The target was an SH3 domain-containing protein from Actinocatenispora, and the sequence used may represent a single domain of it. Its binding site combined strands and neighbouring loops, offering aromatic and aliphatic side chains alongside positively charged arginines. The binder was an antibody Fv.

Target sequence: MLDTPSMSAVCGELPRAGETVLIGPSAGPHFAHSYWFRVSAVRPSGESGWVYLDGIDPLTDDSIERSLFVRIEGLVIRR

Starting Fv: VH: QITLKESGPTLVKPTQTLTLTCTFSGFSLTTSGIEVSWIRQPPGKALEWLASIFGDDDKEYNPSLKSRLTVTKDTSKNQVVLTMTNMDPVDTATYYCARIARTALGYWGQGTLVTVSS VL: DIQMTQSPSSLSTSVGDRVTITCRASQDIYTLLAWYQQKPGKAPKLLIYDASYLESGVASRFSGSGSGTDFTFTISSLQPEDVATYFCQQSLGDPWTFGQGTKLEIK

The two are predicted to dock like this:
Amino acid sequence: MLDTPSMSAVCGELPRAGETVLIGPSAGPHFAHSYWFRVSAVRPSGESGWVYLDGIDPLTDDSIERSLFVRIEGLVIRR
Amino acid sequence: QITLKESGPTLVKPTQTLTLTCTFSGFSLTTSGIEVSWIRQPPGKALEWLASIFGDDDKEYNPSLKSRLTVTKDTSKNQVVLTMTNMDPVDTATYYCARIARTALGYWGQGTLVTVSS
Amino acid sequence: DIQMTQSPSSLSTSVGDRVTITCRASQDIYTLLAWYQQKPGKAPKLLIYDASYLESGVASRFSGSGSGTDFTFTISSLQPEDVATYFCQQSLGDPWTFGQGTKLEIK
Repeated sequence: MLDTPSMSAVCGELPRAGETVLIGPSAGPHFAHSYWFRVSAVRPSGESGWVYLDGIDPLTDDSIERSLFVRIEGLVIRR
Repeated sequence: QITLKESGPTLVKPTQTLTLTCTFSGFSLTTSGIEVSWIRQPPGKALEWLASIFGDDDKEYNPSLKSRLTVTKDTSKNQVVLTMTNMDPVDTATYYCARIARTALGYWGQGTLVTVSS
Repeated sequence: DIQMTQSPSSLSTSVGDRVTITCRASQDIYTLLAWYQQKPGKAPKLLIYDASYLESGVASRFSGSGSGTDFTFTISSLQPEDVATYFCQQSLGDPWTFGQGTKLEIK
């Protein structure tokens, strides 16, 4: 059973376009560090419990959209 | 590289509206994931978050102050503007603009002290 | 709002000593906690993000640990330039909230 987060955050739900999510080790073993990522689109991945999140990486100085492979169950959504 | 600087009046009278401008360089506030925030610190007290604005023009406000705050941006000038209505002496504080780096506020302006006094 | 409680409120100790400051959140904030240093008349400087990660350019004597509600900030060997106020910030929810600070002085 997932713990209910604060009124300003939701864990373990599928995000929607325009929401900001925490990318880091909880969202997948391939992420080393945590950062906030603003979602432009959510796309199915074909893997149960995993999705692709599209958005622009805030850590780079380019405007190139990236696709991140994330685990829904470990995803924290900032509301 | 990344810099932010606050500007505006240093003295306002009670009931007046405060307008502060944050001028930044080293990034553009056009990318949806980039977030600039306004934070204040009354003398000797804890920091208080006021508002944030994203590159996609979405905005978030501290609920306790939301009715008094407006944040906007001018991307052609690399500026973010905070407006706070009905100023009171308890609003005397240093006002900062800052930018998120990863999960925390990694880039700060020097701050500007605003004194609210008759 | 998520309340952040720091301890102690002030601390006076000697150069070379180990310094420990704690921060407690009123609810689970996972690892979404930052530590800042602030010197008089200056803006805060980010030292630690996501509970335990050193910001670029920050000295290795600074460290952070914890998750959930209880967090610790440590200076392994206090230096004279470390005299400042230190405070935590939760970055999970709106509004973001800050601890009241710990004023650190050298004897």

All structures here were predicted, and every effect on binding was judged from those models rather than measured. Antibody residues carry the prefix H: for the heavy chain or L: for the light chain, and target residues have no prefix. Numbering runs sequentially along each chain shown.

In the starting model, H:Glu35 and H:Glu60 formed salt bridges with the target's Arg78, against which L:Trp96 also rested. H:Asp56 and H:Asp58 paired with Arg38, with H:Phe54 packed alongside. In CDR-H3, H:Arg102 and H:Thr103 lay along the stretch from Ser34 to Trp36. CDR-H1 reached Ile56 and Pro58, while the light chain also met Ala9, Leu22, His33, Ser34 and Trp36.

Trial 1 tested the H:E35D/L:Q27F variant, and the predicted verdict was a greatly impaired binder. H:Glu35 in CDR-H1 had paired with Arg78, whereas L:Gln27 in CDR-L1 had made no consistent contact. The variant could not be placed reliably on the target. Aspartate keeps the charge of glutamate but is one methylene shorter, so it may have fallen short of the arginine, although the new phenylalanine could also have contributed. The starting design was kept.

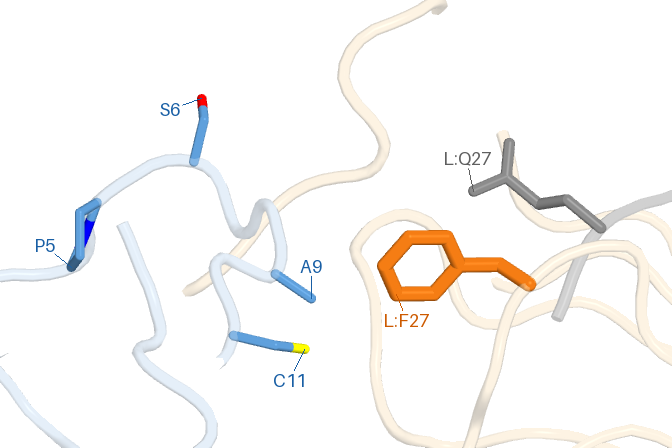
The L:Q27F replacement is shown with target Pro5, Ser6, Ala9 and Cys11, with the old side chain in gray, the new one in orange and target residues in blue. These views use one predicted model apiece and draw its polar contacts as dashes; some don't hold up in repeat predictions, and the text doesn't count them.

Introduced into the starting design in trial 2, H:S32R/L:D94P produced a loss in predicted binding. H:Ser32 in CDR-H1 had only grazed Arg38, and L:Asp94 in CDR-L3 had brushed Ser8 and Arg79. The variant's binding mode was uncertain. An arginine near Arg38 could cause charge repulsion, and proline could restrict the light-chain loop unfavorably, but these possibilities were not separated. Neither replacement was retained.

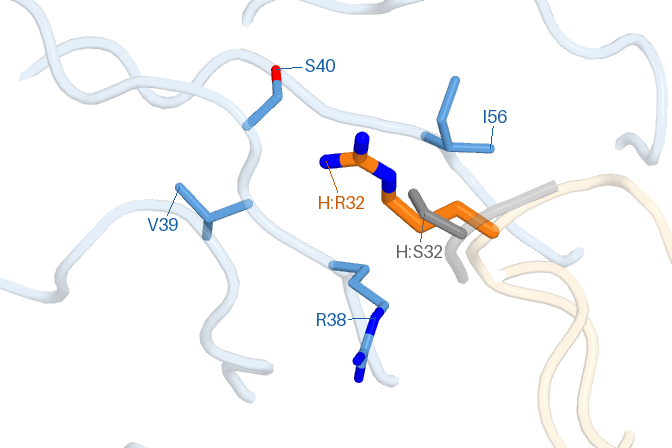
The H:S32R replacement is shown with target Arg38, Val39, Ser40 and Ile56.

Swapped in for trial 3, the L:L32P change strongly boosted predicted binding. Leucine at this CDR-L1 position had touched Leu22 and Trp36, and proline kept only the Trp36 contact. The gains appeared elsewhere: H:Thr103 formed a backbone hydrogen bond to Trp36, and the backbones of L:Leu92 and L:Asp94 bonded to that of Arg79. The compact, rigid proline may have let neighbouring loops settle against the target, which is a reason to inspect the whole interface after any replacement. This variant became the best design so far.

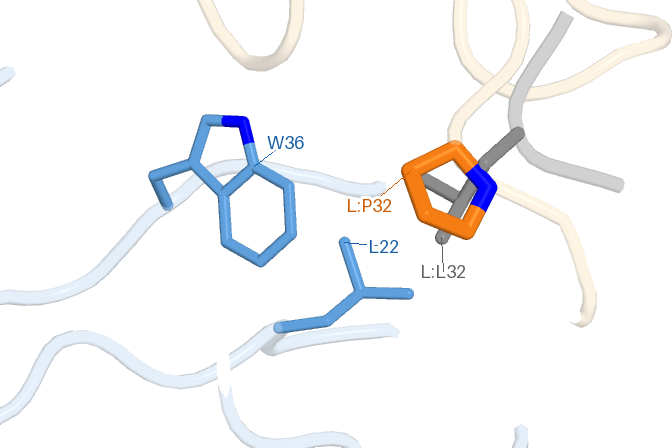
The L:L32P replacement is shown with target Leu22 and Trp36.

For the H:F54W/H:I100N variant in trial 4, the computed verdict was much weaker binding. H:Phe54 in CDR-H2 had lain against Arg38, and H:Ile100 in CDR-H3 had lightly touched Trp36. No dependable arrangement emerged for the variant. Tryptophan may have been too bulky beside Arg38, or polar asparagine may have disturbed the packing of CDR-H3. Both were dropped.

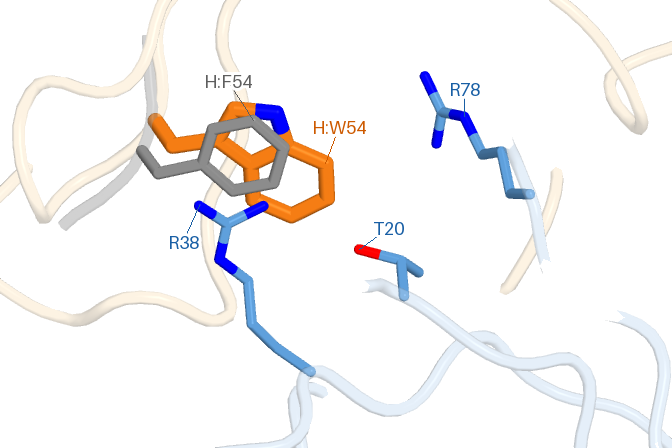
The H:F54W replacement is shown with target Thr20, Arg38 and Arg78.

Introduced into the best design so far in trial 5, H:E60Y/H:I100L produced a loss in modelled binding. In CDR-H2, H:Glu60 gave up its salt bridge with Arg78, and the tyrosine only skimmed Gly18 and Arg38. H:Leu100 packed against Trp36 more fully than isoleucine had, but the backbone hydrogen bond from H:Thr103 to Trp36 disappeared. The extra nonpolar contact apparently did not repay the lost polar interactions, and the pair was discarded.

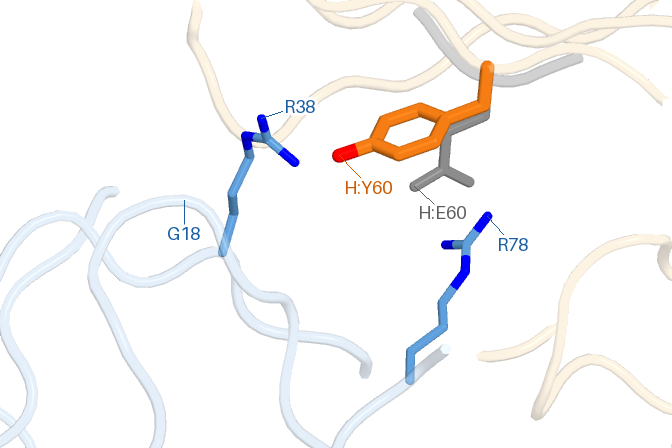
The H:E60Y replacement is shown with target Gly18, Arg38 and Arg78.

In trial 6, swapping in H:F54L/L:S91N severely impaired predicted binding. H:Phe54 had supported Arg38, while L:Ser91 in CDR-L3 had sat at the fringe of Trp36 and Arg78. The new complex was too uncertain for its contacts to be read. Leucine lacks the flat aromatic face that suits an arginine, and asparagine needs more room than serine, so either could have been responsible. Neither was carried forward.

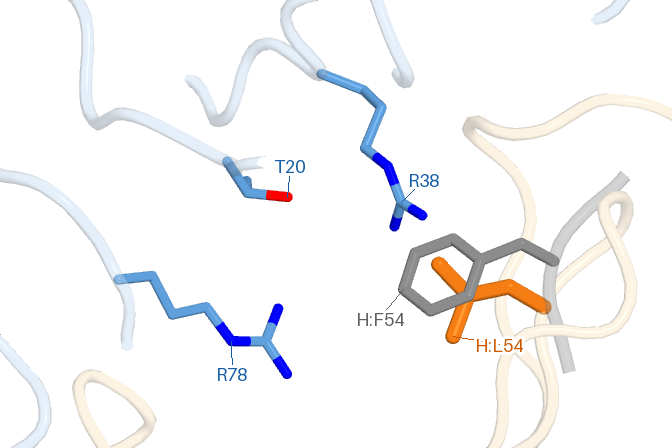
The H:F54L replacement is shown with target Thr20, Arg38 and Arg78.

Trial 7 tested H:R102Y/L:D94S, and the predicted verdict was an improved binder. H:Arg102 in CDR-H3 had packed against Tyr35 and Leu59 while bonding to Trp36 backbone to backbone. Tyrosine preserved all of this and also reached His33. Meanwhile, L:Ser94 made only slight contact with Arg79, losing the packing and backbone hydrogen bond of the aspartate. An aromatic ring plausibly suited the ring-rich patch around Tyr35, though the gain could be assigned only to the pair. Both replacements joined L:L32P in the best design so far.

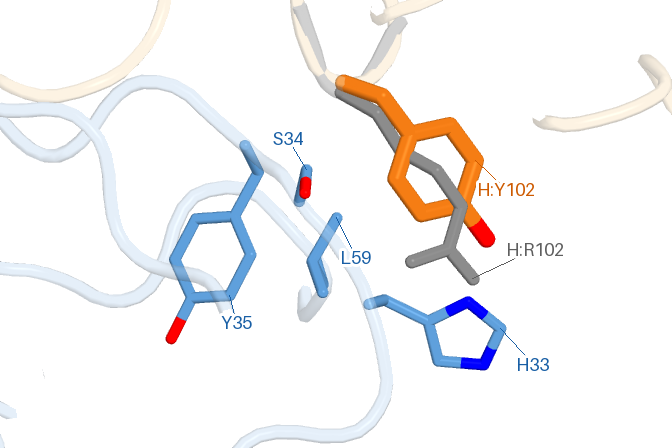
The H:R102Y replacement is shown with target His33, Ser34, Tyr35 and Leu59.

Introduced alone in trial 8, H:E35Y produced a large loss in predicted binding. It removed a carboxylate that had paired with Arg78, and the Fv no longer took up a well-defined position. Together with the earlier aspartate variant, this suggested that the position needed both the charge and the reach of glutamate, although the bulk of tyrosine may also have mattered. H:Glu35 stayed.

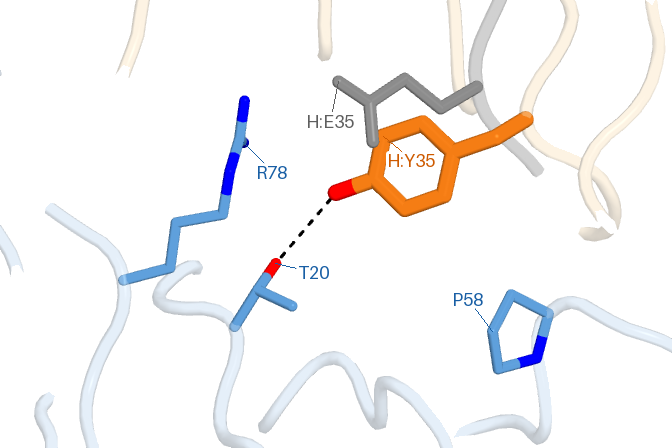
The H:E35Y replacement is shown with target Thr20, Pro58 and Arg78.

Swapped into the best design so far in trial 9, H:F54M/H:Y102F impaired computed binding. Locally, little was lost: methionine still lay against Arg38, and H:Phe102 kept the contacts of tyrosine while adding Ser34. However, Arg78 lost both its salt bridge with H:Glu60 and its packing with L:Trp96. These modest replacements may have shifted how the Fv sat, at a cost elsewhere in the site. They were set aside.

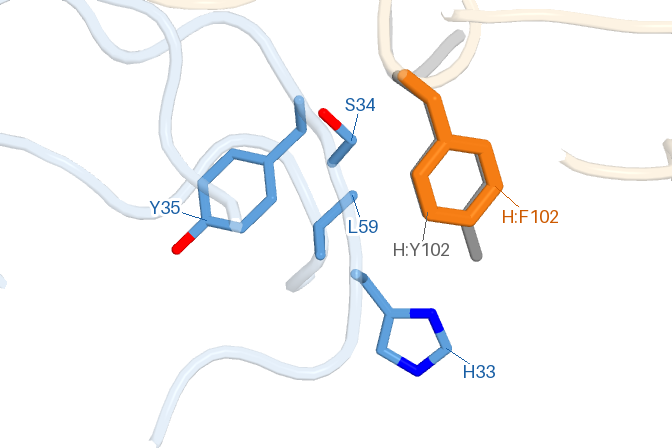
The H:Y102F replacement is shown with target His33, Ser34, Tyr35 and Leu59.

For the L:P32A variant in trial 10, the predicted verdict was a weaker binder. Alanine touched Trp36 as proline had, but nearby L:Tyr30 lost its contact with Ser26. Since alanine is also small, relief from the bulk of leucine seemed an incomplete explanation for the advantage of proline. Its ring probably helped hold CDR-L1 in a useful shape, and L:Pro32 was retained.

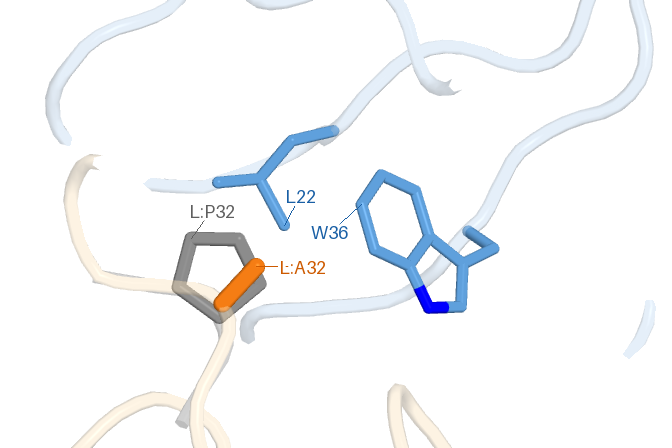
The L:P32A replacement is shown with target Leu22 and Trp36.

Introduced in trial 11, H:T31N/L:Y30F produced a gain in predicted binding. H:Asn31 in CDR-H1 rested on Ile56, just as threonine had. In CDR-L1, L:Tyr30 had contacted Met7, Val10, Leu22, Ser26 and Val76, and phenylalanine exchanged Met7 for Cys11 while keeping the rest. A ring without a hydroxyl may have fitted this largely nonpolar patch better, because burying a hydroxyl costs its interactions with water. The effects of the replacements were not isolated, and both were carried forward.

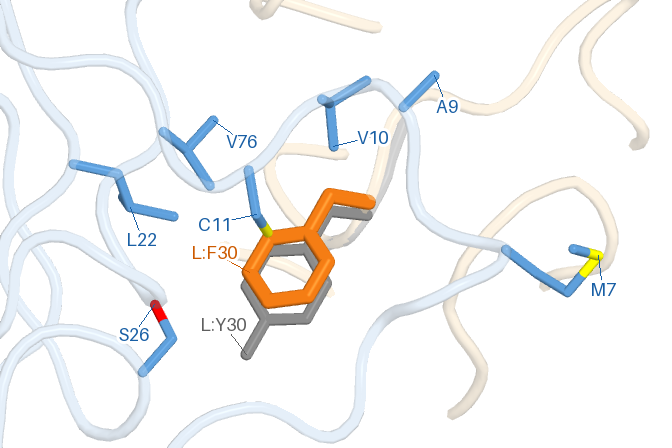
The L:Y30F replacement is shown with target Met7, Ala9, Val10, Cys11, Leu22, Ser26 and Val76.

Swapped into this new best design in trial 12, H:Y102Q/L:S94D sharply impaired modelled binding. H:Tyr102 had by now covered His33, Ser34, Tyr35 and Leu59. Glutamine kept the backbone bond with Trp36 but lost His33 and Ser34. Packing also disappeared between H:Asp58 and Arg38 and between L:Phe30 and Cys11. The restored L:Asp94 regained its packing and backbone bond with Arg79, yet this did not rescue the variant. As in trial 7, the ring at H:102 appeared to matter more than those Arg79 contacts. The pair was rejected.

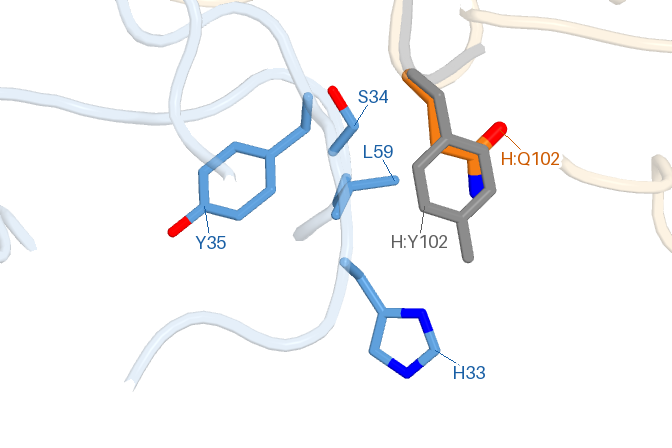
The H:Y102Q replacement is shown with target His33, Ser34, Tyr35 and Leu59.

Trial 13 tested H:Y102T/H:T103V, and the computed verdict was a far poorer binder. These adjacent CDR-H3 residues had covered His33 through Trp36, each with a backbone hydrogen bond to Trp36. Their replacements left no trustworthy model of the complex. Threonine offers much less surface than tyrosine, and valine resembles threonine in shape but lacks its hydroxyl, so both packing and loop geometry may have suffered. The best design so far was unchanged.

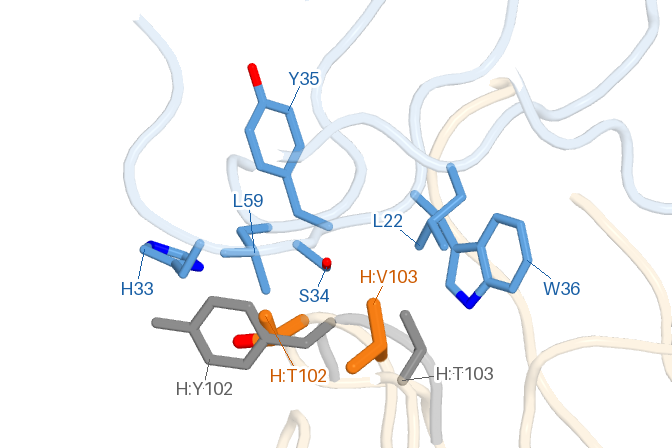
The H:Y102T/H:T103V replacements are shown with target Leu22, His33, Ser34, Tyr35, Trp36 and Leu59.

Introduced in trial 14, L:F30V/L:G93E produced essentially no net change in predicted binding. Of the patch that L:Phe30 had covered, valine reached only Val76. In CDR-L3, however, L:Glu93 packed against Arg79, which glycine had scarcely touched, and L:Asp50 gained contact with Leu22. Gains and losses may have cancelled, or the broad phenylalanine contact may have been worth less than it looked. With no clear advantage, the variant was not adopted.

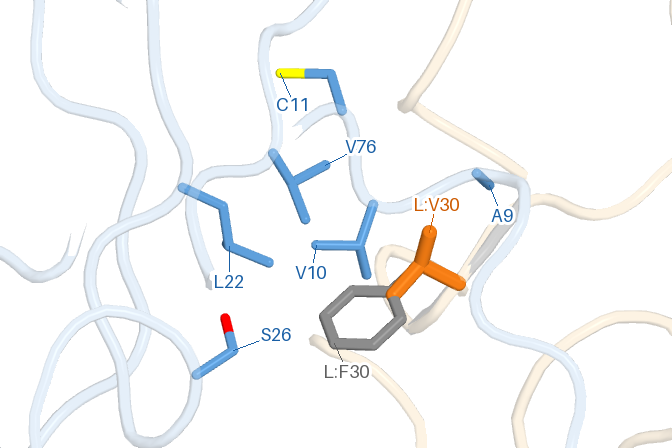
The L:F30V replacement is shown with target Ala9, Val10, Cys11, Leu22, Ser26 and Val76.

In trial 15, swapping in H:G33I/H:F54L greatly impaired predicted binding. H:Ile33 in CDR-H1 packed against Ile56 and Pro58, which glycine had only brushed, while H:Leu54 kept little of the phenylalanine's contact with Arg38. Elsewhere, H:Ile100 gained packing with Trp36 and L:Ser91 a backbone hydrogen bond to Arg78. Against that, H:Asn31 left Ile56, H:Tyr102 left Tyr35, and H:Glu60 lost its salt bridge with Arg78. The new contacts seemed to come at the expense of more valuable ones. Leucine at H:54 had again fared badly, though again with a partner, and neither replacement was kept.

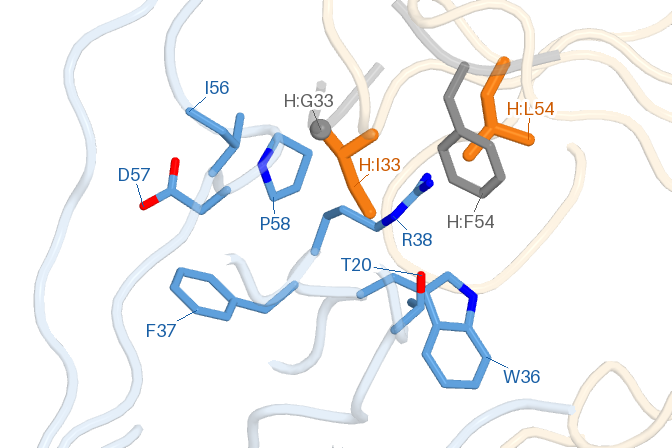
The H:G33I/H:F54L replacements are shown with target Thr20, Trp36, Arg38, Ile56, Pro58 and Arg78.

The best design overall was the one from trial 11, carrying H:T31N/H:R102Y/L:Y30F/L:L32P/L:D94S. It was predicted to bind far better than the starting Fv, and its interface was modelled with confidence.

Final Fv: VH: QITLKESGPTLVKPTQTLTLTCTFSGFSLTNSGIEVSWIRQPPGKALEWLASIFGDDDKEYNPSLKSRLTVTKDTSKNQVVLTMTNMDPVDTATYYCARIAYTALGYWGQGTLVTVSS VL: DIQMTQSPSSLSTSVGDRVTITCRASQDIFTPLAWYQQKPGKAPKLLIYDASYLESGVASRFSGSGSGTDFTFTISSLQPEDVATYFCQQSLGSPWTFGQGTKLEIK

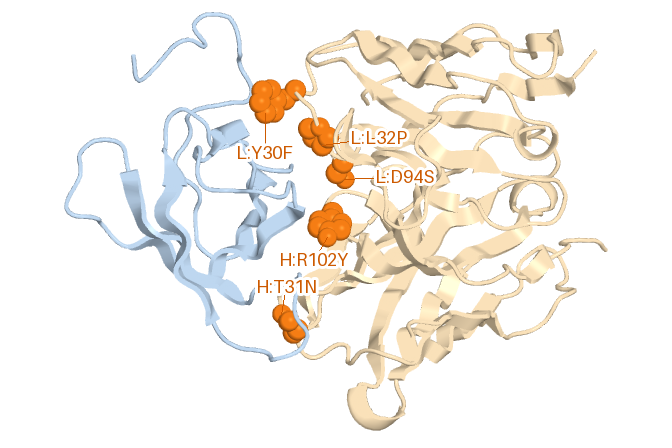
The whole final complex is shown with the target in pale blue, the binder in pale orange and the side chains that differ from the start as orange spheres.

Taken together, the predictions favored a binder that met the target's arginines with both acids and aromatic rings: H:Glu35, H:Glu60 and L:Trp96 at Arg78, and H:Asp56, H:Asp58 and H:Phe54 at Arg38. Along His33 to Trp36, they favored tyrosine at H:102 beside threonine at H:103, with backbone hydrogen bonds to Trp36. Proline at L:32 was the only gain traced to a single replacement, and it outperformed both leucine and alanine. Phenylalanine at L:30 appeared to suit the nonpolar patch around Val10, Leu22 and Val76, although valine was tolerated when accompanied by L:Glu93.

The predictions disfavored variants that shortened or removed the glutamates facing Arg78, put glutamine or threonine at H:102, or placed an arginine at H:32 near Arg38. Every variant that replaced H:Phe54 also fared worse. Most of these warnings came from paired replacements, so they were less certain for any one position. Added packing was generally a poor trade in the models when it cost a salt bridge to Arg78.